Reading a nanobody interface, mutation by mutation

A glutamate sits among tyrosines on the surface of our target, a putative gamma-glutamylcyclotransferase from Christiangramia. Our binder is a nanobody, and residues are numbered sequentially along each chain.

Target: MENLFVYGTLRDEKIRQNIFGRRIKGREDLLAGYEKYSIRIPDNSSGNFYPAIRPSKKEKSTVKGMVLRLKEEELSMADSYEGNSYFREKLKLQSGIIAWAYIGKK

Starting nanobody: QVQLQESGGGLVQAGGSLRLSCAASGSVSGINSMGWYRQAPGKQREFVAISFKDKLISAGSVKGRFTISRDNAKNTVYLQMNSLEPEDTAVYYCNVMKGKLNYWGQGTQVTVSA

Modelled complex:
């Protein structure tokens, strides 16, 4: 089992159901030292804006999200969904949980 | 908009093989991944395999029996299914992810008889 911290579209239960094929409940948590911003992904003719995170200069800057417990194959399905605009890193959350998080490439 | 056409399903005896194909058409530039899910009667849809970047990933239940491959020039993904078991009986759905959007085929029936 792997922990994934999600702060954007994967917080939506319908999106998780479509991607993982099961209901996955999340546990709320915070990630310190990061900030949210928007990234454009050209997934239709005009593109859409999606949340991303990047390191913040302010250590007390936090990102609110939730932790999902995933099988290894489900983590790979999340990689496929997030696509080329993000990379994944293991980070320590404020709860002390070690979780993967998707970080914007730009 | 992406449109998907699956083919290759059918009836096969246990131990047999089938090869599924899924061709994507329409706005195919920028597809992240192509893959396969399946849904047996009365069950939730489950992941089978995906092709994403240089990675080929399959569910544990089909590992070693099913092989996914992808022809990027044709925007087509294949699923080679070997050593089929009655438990593999399902509608197999093609899935394409482009950005954060998901596109699904109408499905192709695979039936494995004892």

All structures and outcomes here come from computer predictions, not measurements. Mutations are always in the binder, and each variant is compared with the parent, the best design so far.

Take S33Q, in CDR1, where serine hydrogen-bonds to target S80. How does this variant fare?

Prediction: It fares worse. No reliable bound arrangement emerges, so its contacts are uncertain. Glutamine may be too long for a spot so near the target's helix.

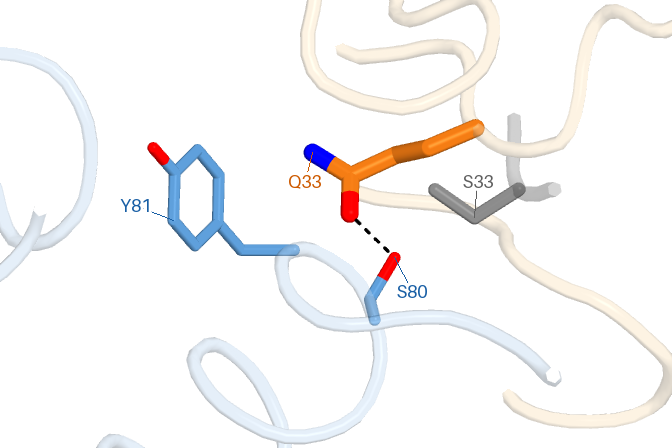
S33Q near target S80 and Y81, with old side chains gray, new ones orange and target residues blue in the close-ups. Dashes in these pictures mark polar contacts in a single prediction; the text counts only contacts that most of the models share.

In CDR3, M97 rests against target S80 and Y81, while Y103 grazes target D43. Is binding impaired by M97I+Y103K?

Prediction: No, it is preserved. I97 keeps Y81 but loses S80, K103 makes no lasting contact, and binder L101 picks up target N44. These small shifts may balance out, and the parent stays.

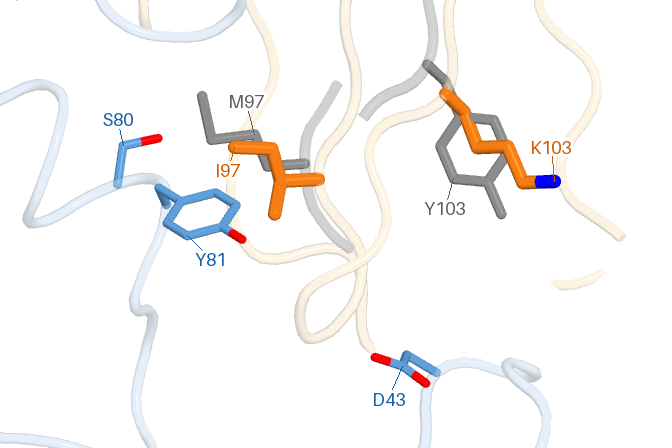
M97I+Y103K near target D43, S80 and Y81.

F52, in CDR2, covers target D79, S80 and G83, and L101, in CDR3, meets target D43. Does F52L+L101A make the association less stable?

Prediction: Yes, less stable. L52 reaches only S80. A101 still meets D43, but binder K98 no longer does. Glycine leaves a helix surface exposed, which a flat ring probably covers better than leucine can.

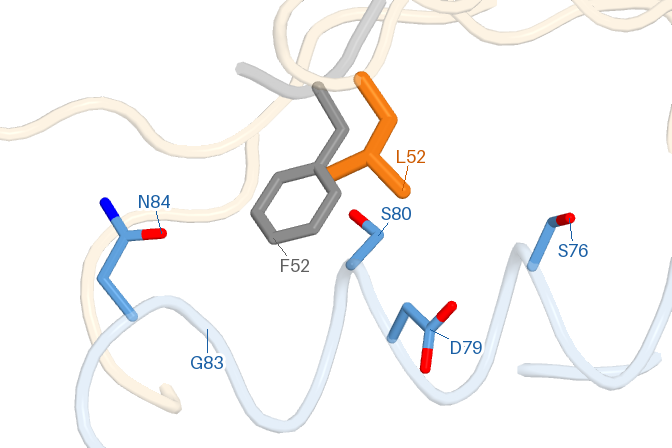
F52L near target D79, S80 and G83.

I57, in CDR2, leans on target S76. Does I57T hurt or help binding?

Prediction: It helps, and this variant becomes the parent. T57 touches target E73 as well as S76, and binder I50 now meets target S80. Threonine keeps the branched shape but adds a hydroxyl, which plausibly suits these polar neighbors.

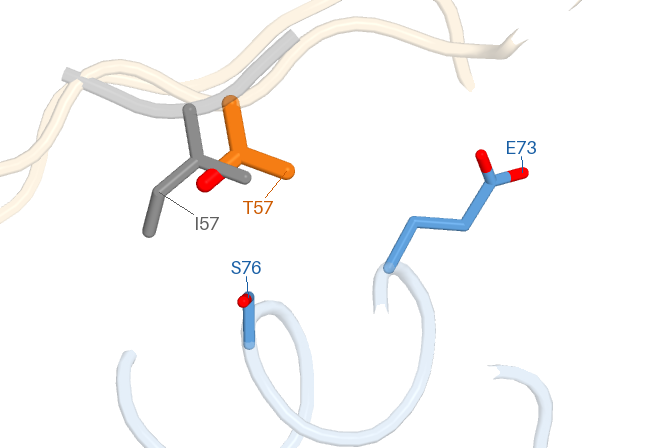
I57T beside target E73 and S76.

K53, in CDR2, hydrogen-bonds to target N84 near the like-charged target K105, while G99, in CDR3, skims target I41, D43 and Y81. How would K53H+G99Y change the interaction?

Prediction: It would weaken it greatly. H53 keeps its hydrogen bond, and Y99 lies against target I41, P42 and D43. But binder K100 loses its backbone bond to D43 and its packing with target E82, and binder I50 leaves S80. The bulky ring may displace its own loop.

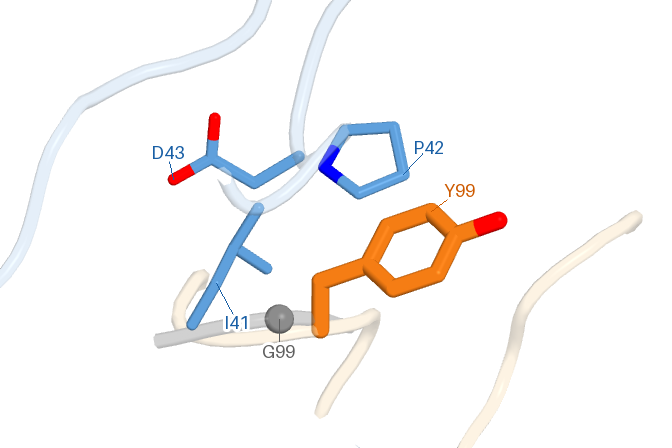
G99Y beside target I41, P42 and D43.

Now consider K53T+L101K, replacing the lysine bonded to target N84 and the leucine against target D43. How does it compare with the parent?

Prediction: It fares worse. T53 only brushes N84, K101 hardly reaches target N48, and binder K100 loses its backbone bond to D43. The lost hydrogen bonds may outweigh any relief from repulsion.

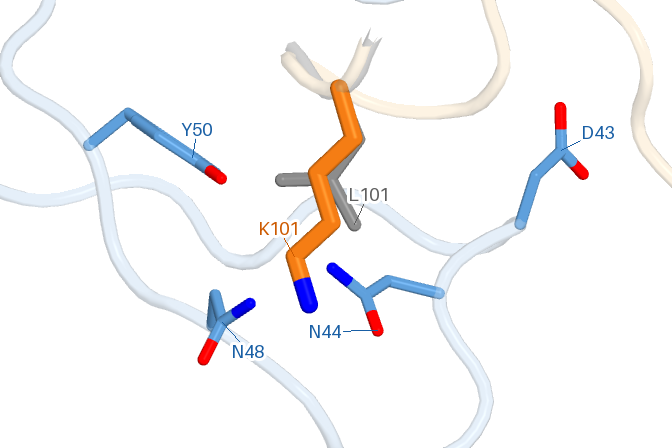
L101K near target D43, N44, N48 and Y50.

N32, in CDR1, hydrogen-bonds to the backbone of target S80 and touches G83, both of which binder F52 also covers. Does N32H+F52S impair binding?

Prediction: Yes, it is impaired. H32 makes only glancing contact, and S52 retains just S80. Binder T57 and M97 also lose contacts, suggesting a looser hold along the helix.

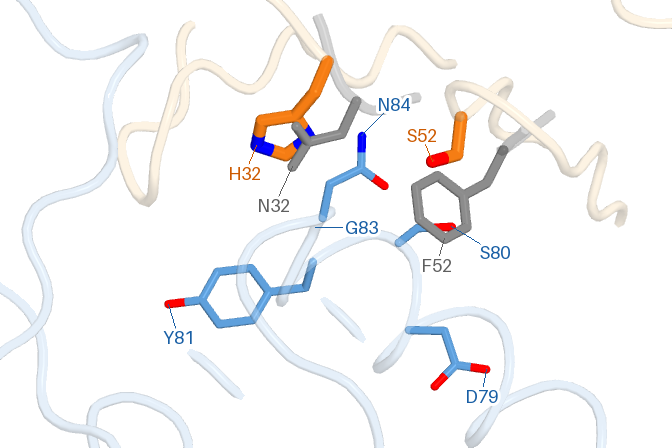
N32H+F52S near target D79, S80, Y81 and G83.

K53 bonds to target N84, while its CDR2 neighbors S58 and A59 scarcely reach target E73. Is the association less stable with K53I+S58I+A59G?

Prediction: Yes, less stable. I53 touches N84 but cannot hydrogen-bond through its side chain, and the other two remain marginal. The lost bond may matter, as may the flexibility glycine adds.

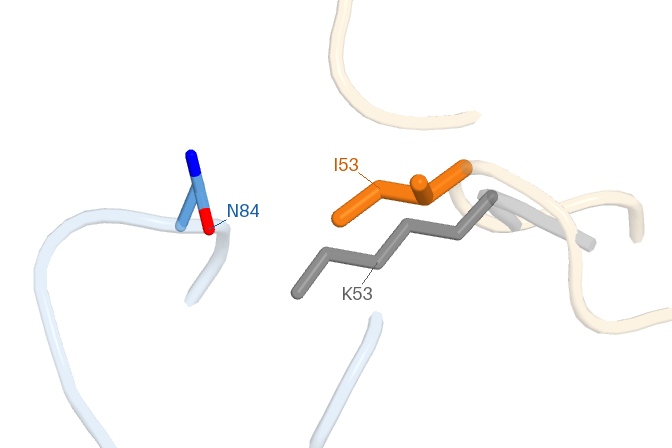
K53I beside target N84.

S33 now only grazes target S80, and N102, in CDR3, just reaches target I19 and Y81. Does S33A+N102I hurt or help?

Prediction: It helps, and both mutations are carried forward. A33 settles against S80, and I102 against I19 and Y81. A small side chain at 33 and a hydrophobic one at 102 seem to fit these surfaces, though their shares cannot be separated.

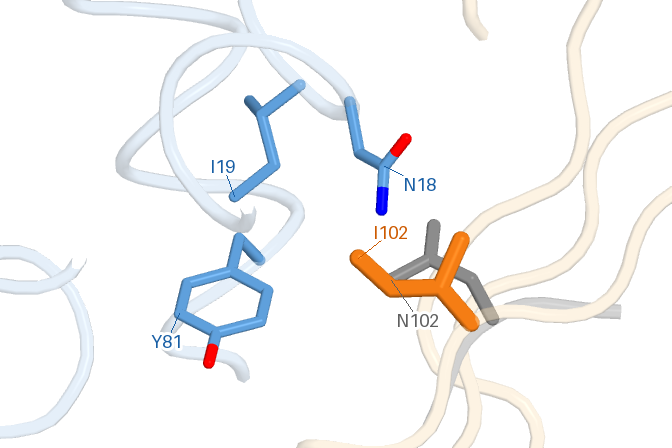
N102I near target N18, I19 and Y81.

S58 lies at the fringe of target E73, G99 skims target I41, D43 and Y81, and L101 meets D43. What would S58Y+G99A+L101Q do to the interaction?

Prediction: It would strengthen it, giving a new parent. Y58 stays marginal, A99 rests on D43, and Q101 brushes target Y50. Binder K98 gains a salt bridge to D43, while binder I102 and W104 engage target N18. K100 loses its backbone bond to D43 and its contact with target Y86, but CDR3 apparently sits better overall.

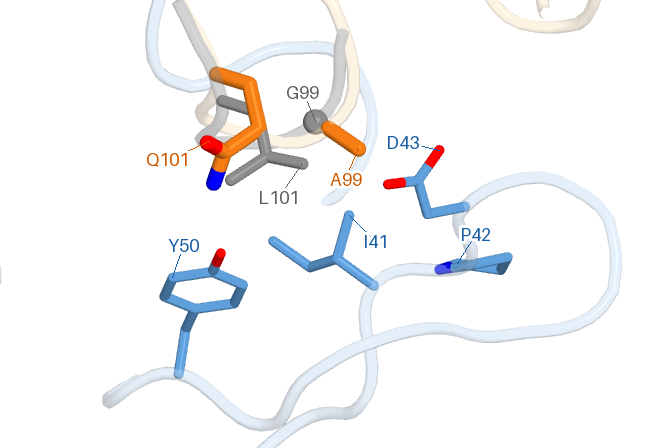
G99A+L101Q near target I41, P42, D43 and Y50.

F52 covers target D79, S80 and G83, T57 meets target E73 and S76, and I102 touches target N18, I19 and Y81. How does F52Y+T57N+I102F fare?

Prediction: It fares worse. F102 adds target I15, but Y52 loses G83 and N57 retains only faint contact. Binder A33 leaves S80, and binder K55 loses its hydrogen bond to S76. Losses along the helix probably outweigh the gain.

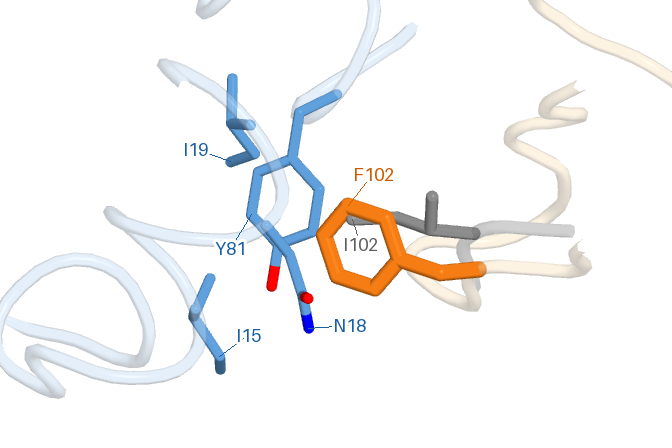
I102F near target I15, N18, I19 and Y81.

S27, in CDR1, grazes target N44, and K53 bonds to target N84. K100 lies among target I41, Y50 and Y81, hydrogen-bonding to T9 and forming a salt bridge with E82. Is binding impaired by S27E+K53L+K100N?

Prediction: Yes, severely. E27 and L53 make little contact. N100 hydrogen-bonds to Y81 and E82, but loses T9, I41 and the salt bridge, and binder K98 loses its bridge to target D43. A short, neutral amide seems a poor substitute for lysine here.

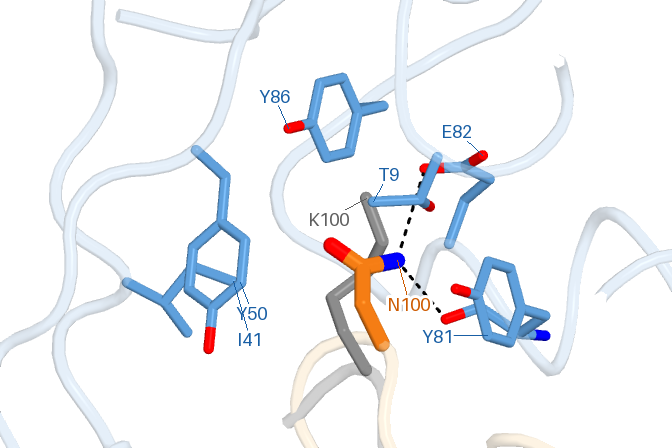
K100N among target T9, I41, Y50, Y81 and E82.

F52 lies over target D79, S80 and G83, and Y58 is at the edge of target E73. Does F52Y+Y58D destabilize the association?

Prediction: Yes, it becomes less stable. Y52 keeps those contacts and adds a hydrogen bond to target N84, while binder A99 trades target D43 for a backbone bond to target Y50. The contacts do not explain the decline, though D58 may repel E73.

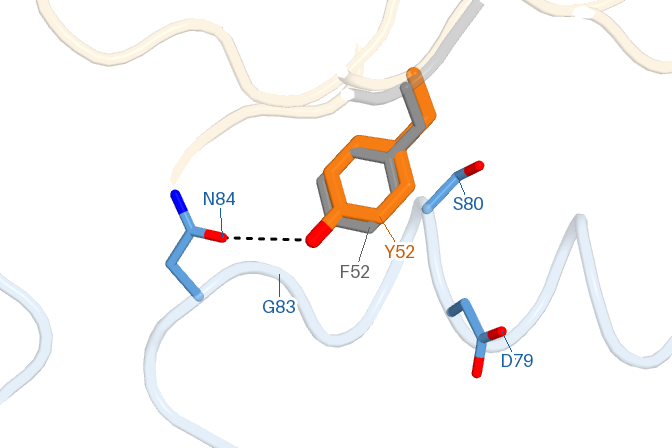
F52Y near target D79, S80, G83 and N84.

M97 rests on target S80 and Y81, and K100 bonds to target T9 and E82. Does M97I+K100W hurt or help?

Prediction: It hurts badly. I97 keeps both contacts. W100 lies among the tyrosines and hydrogen-bonds to E82, but loses T9 and the salt bridge, while binder K98 and A99 lose interactions with target D43. Since M97I appeared earlier in a neutral variant, suspicion falls on the bulky, uncharged tryptophan.

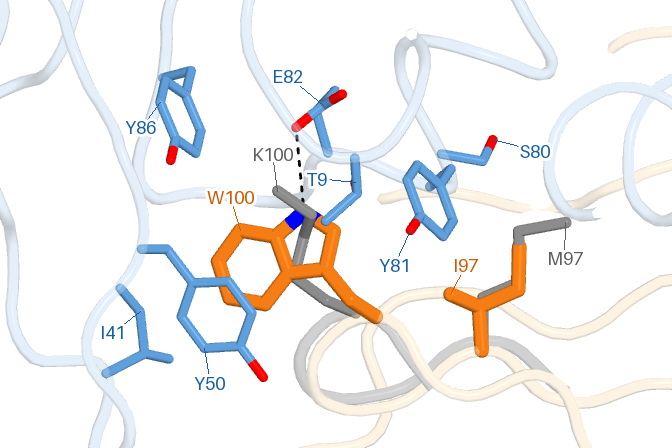
M97I+K100W near target T9, Y50, S80, Y81 and E82.

F52 covers target D79, S80 and G83, K55 in CDR2 bonds to target S76, and Q101 brushes target Y50. How would F52N+K55N+Q101E affect the interaction?

Prediction: It would weaken it. E101 hydrogen-bonds to target S45 and S46, and N52 to S80, but N55 loses its bond and binder A33 leaves S80. New polar contacts apparently fail to make up for the ring's coverage and the lysine's reach.

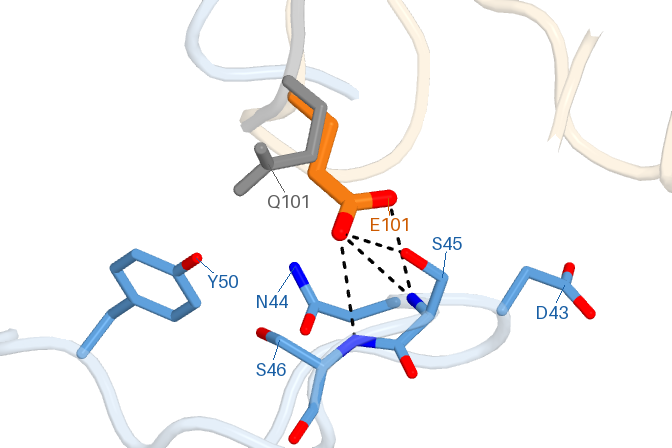
Q101E near target N44, S45, S46 and Y50.

F52 sits over target D79, S80 and G83, A99 meets target D43, and K100 pairs with target E82. How does F52K+A99H+K100T fare?

Prediction: It fares far worse. The model cannot place the binder with confidence, so any explanation is tentative. Losing the ring and the salt bridge while crowding position 99 could each contribute.

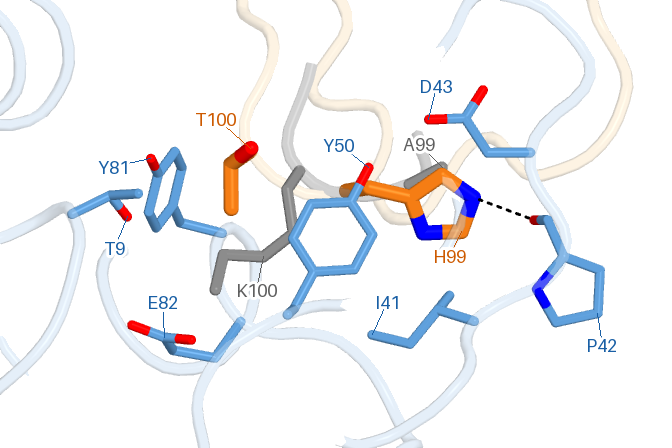
A99H+K100T near target I41, D43, Y50, Y81 and E82.

S29, in CDR1, hardly reaches target N44, and Y58 hardly reaches target E73. Is binding impaired by S29T+Y58F?

Prediction: No, it is preserved, and the parent stays. Both new residues remain peripheral, as might be expected of conservative changes at the rim.

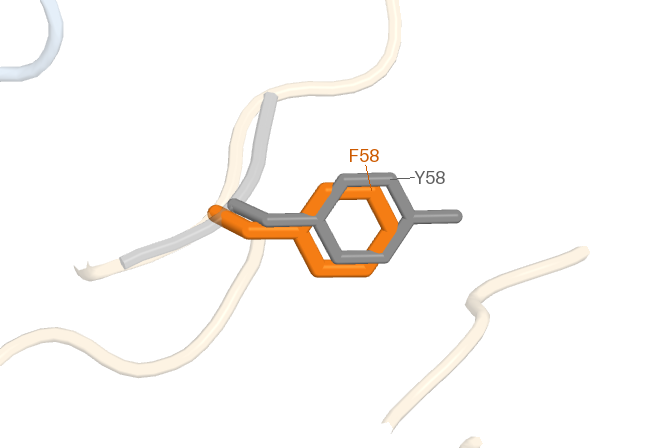
Y58F, with no target residue close enough to draw.

F52 covers target D79, S80 and G83, T57 meets target E73 and S76, and K98 forms a salt bridge with target D43 and a hydrogen bond with N44. Does F52Y+T57S+K98R make the association less stable?

Prediction: Yes, much less stable. Y52 loses G83, S57 only grazes S76, and R98 bonds to the backbone of D43 instead. Binder K100 loses packing with target E82, and I102 and W104 leave target N18. Keeping the charge at 98 does not seem to preserve the loop's fit.

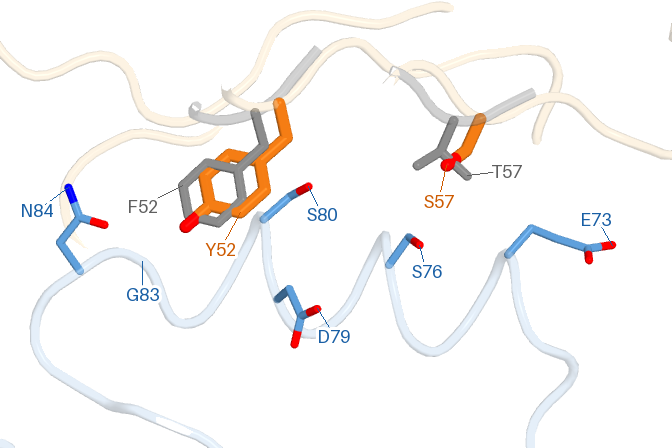
F52Y+T57S near target E73, S76, D79, S80 and G83.

The best design overall carries S33A+I57T+S58Y+G99A+L101Q+N102I. It is predicted to bind far better than the start, with a confidently modelled interface.

Final nanobody: QVQLQESGGGLVQAGGSLRLSCAASGSVSGINAMGWYRQAPGKQREFVAISFKDKLTYAGSVKGRFTISRDNAKNTVYLQMNSLEPEDTAVYYCNVMKAKQIYWGQGTQVTVSA

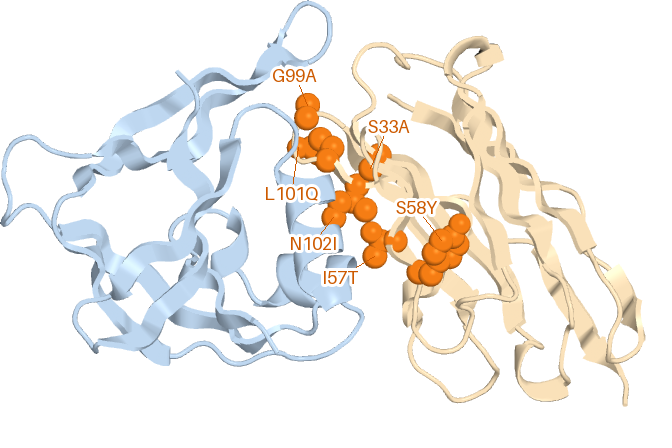
The final complex, with the target pale blue, the binder pale orange and side chains that differ from the start as orange spheres.

So what does this target want? In CDR3, the predictions favor lysine at 100, reaching past the target's tyrosines to T9 and E82, lysine at 98 paired with target D43, a small residue at 99, and hydrophobic isoleucine at 102 against target I19 and Y81.

Along the target's helix from E73 to E82 and the loop beyond, they favor binder alanine at 33, phenylalanine at 52, threonine at 57, and lysines at 53 and 55 bonding to target N84 and S76. Most of these preferences are inferred from combined mutations; only I57T and S33Q stand alone.

The predictions discourage a long side chain at 33, bulk at 99, loss of the ring at 52 and, above all, loss of the charge at 100. Even tyrosine at 52 appears only in variants that fare worse, a reminder that extra contacts need not improve the modelled fit.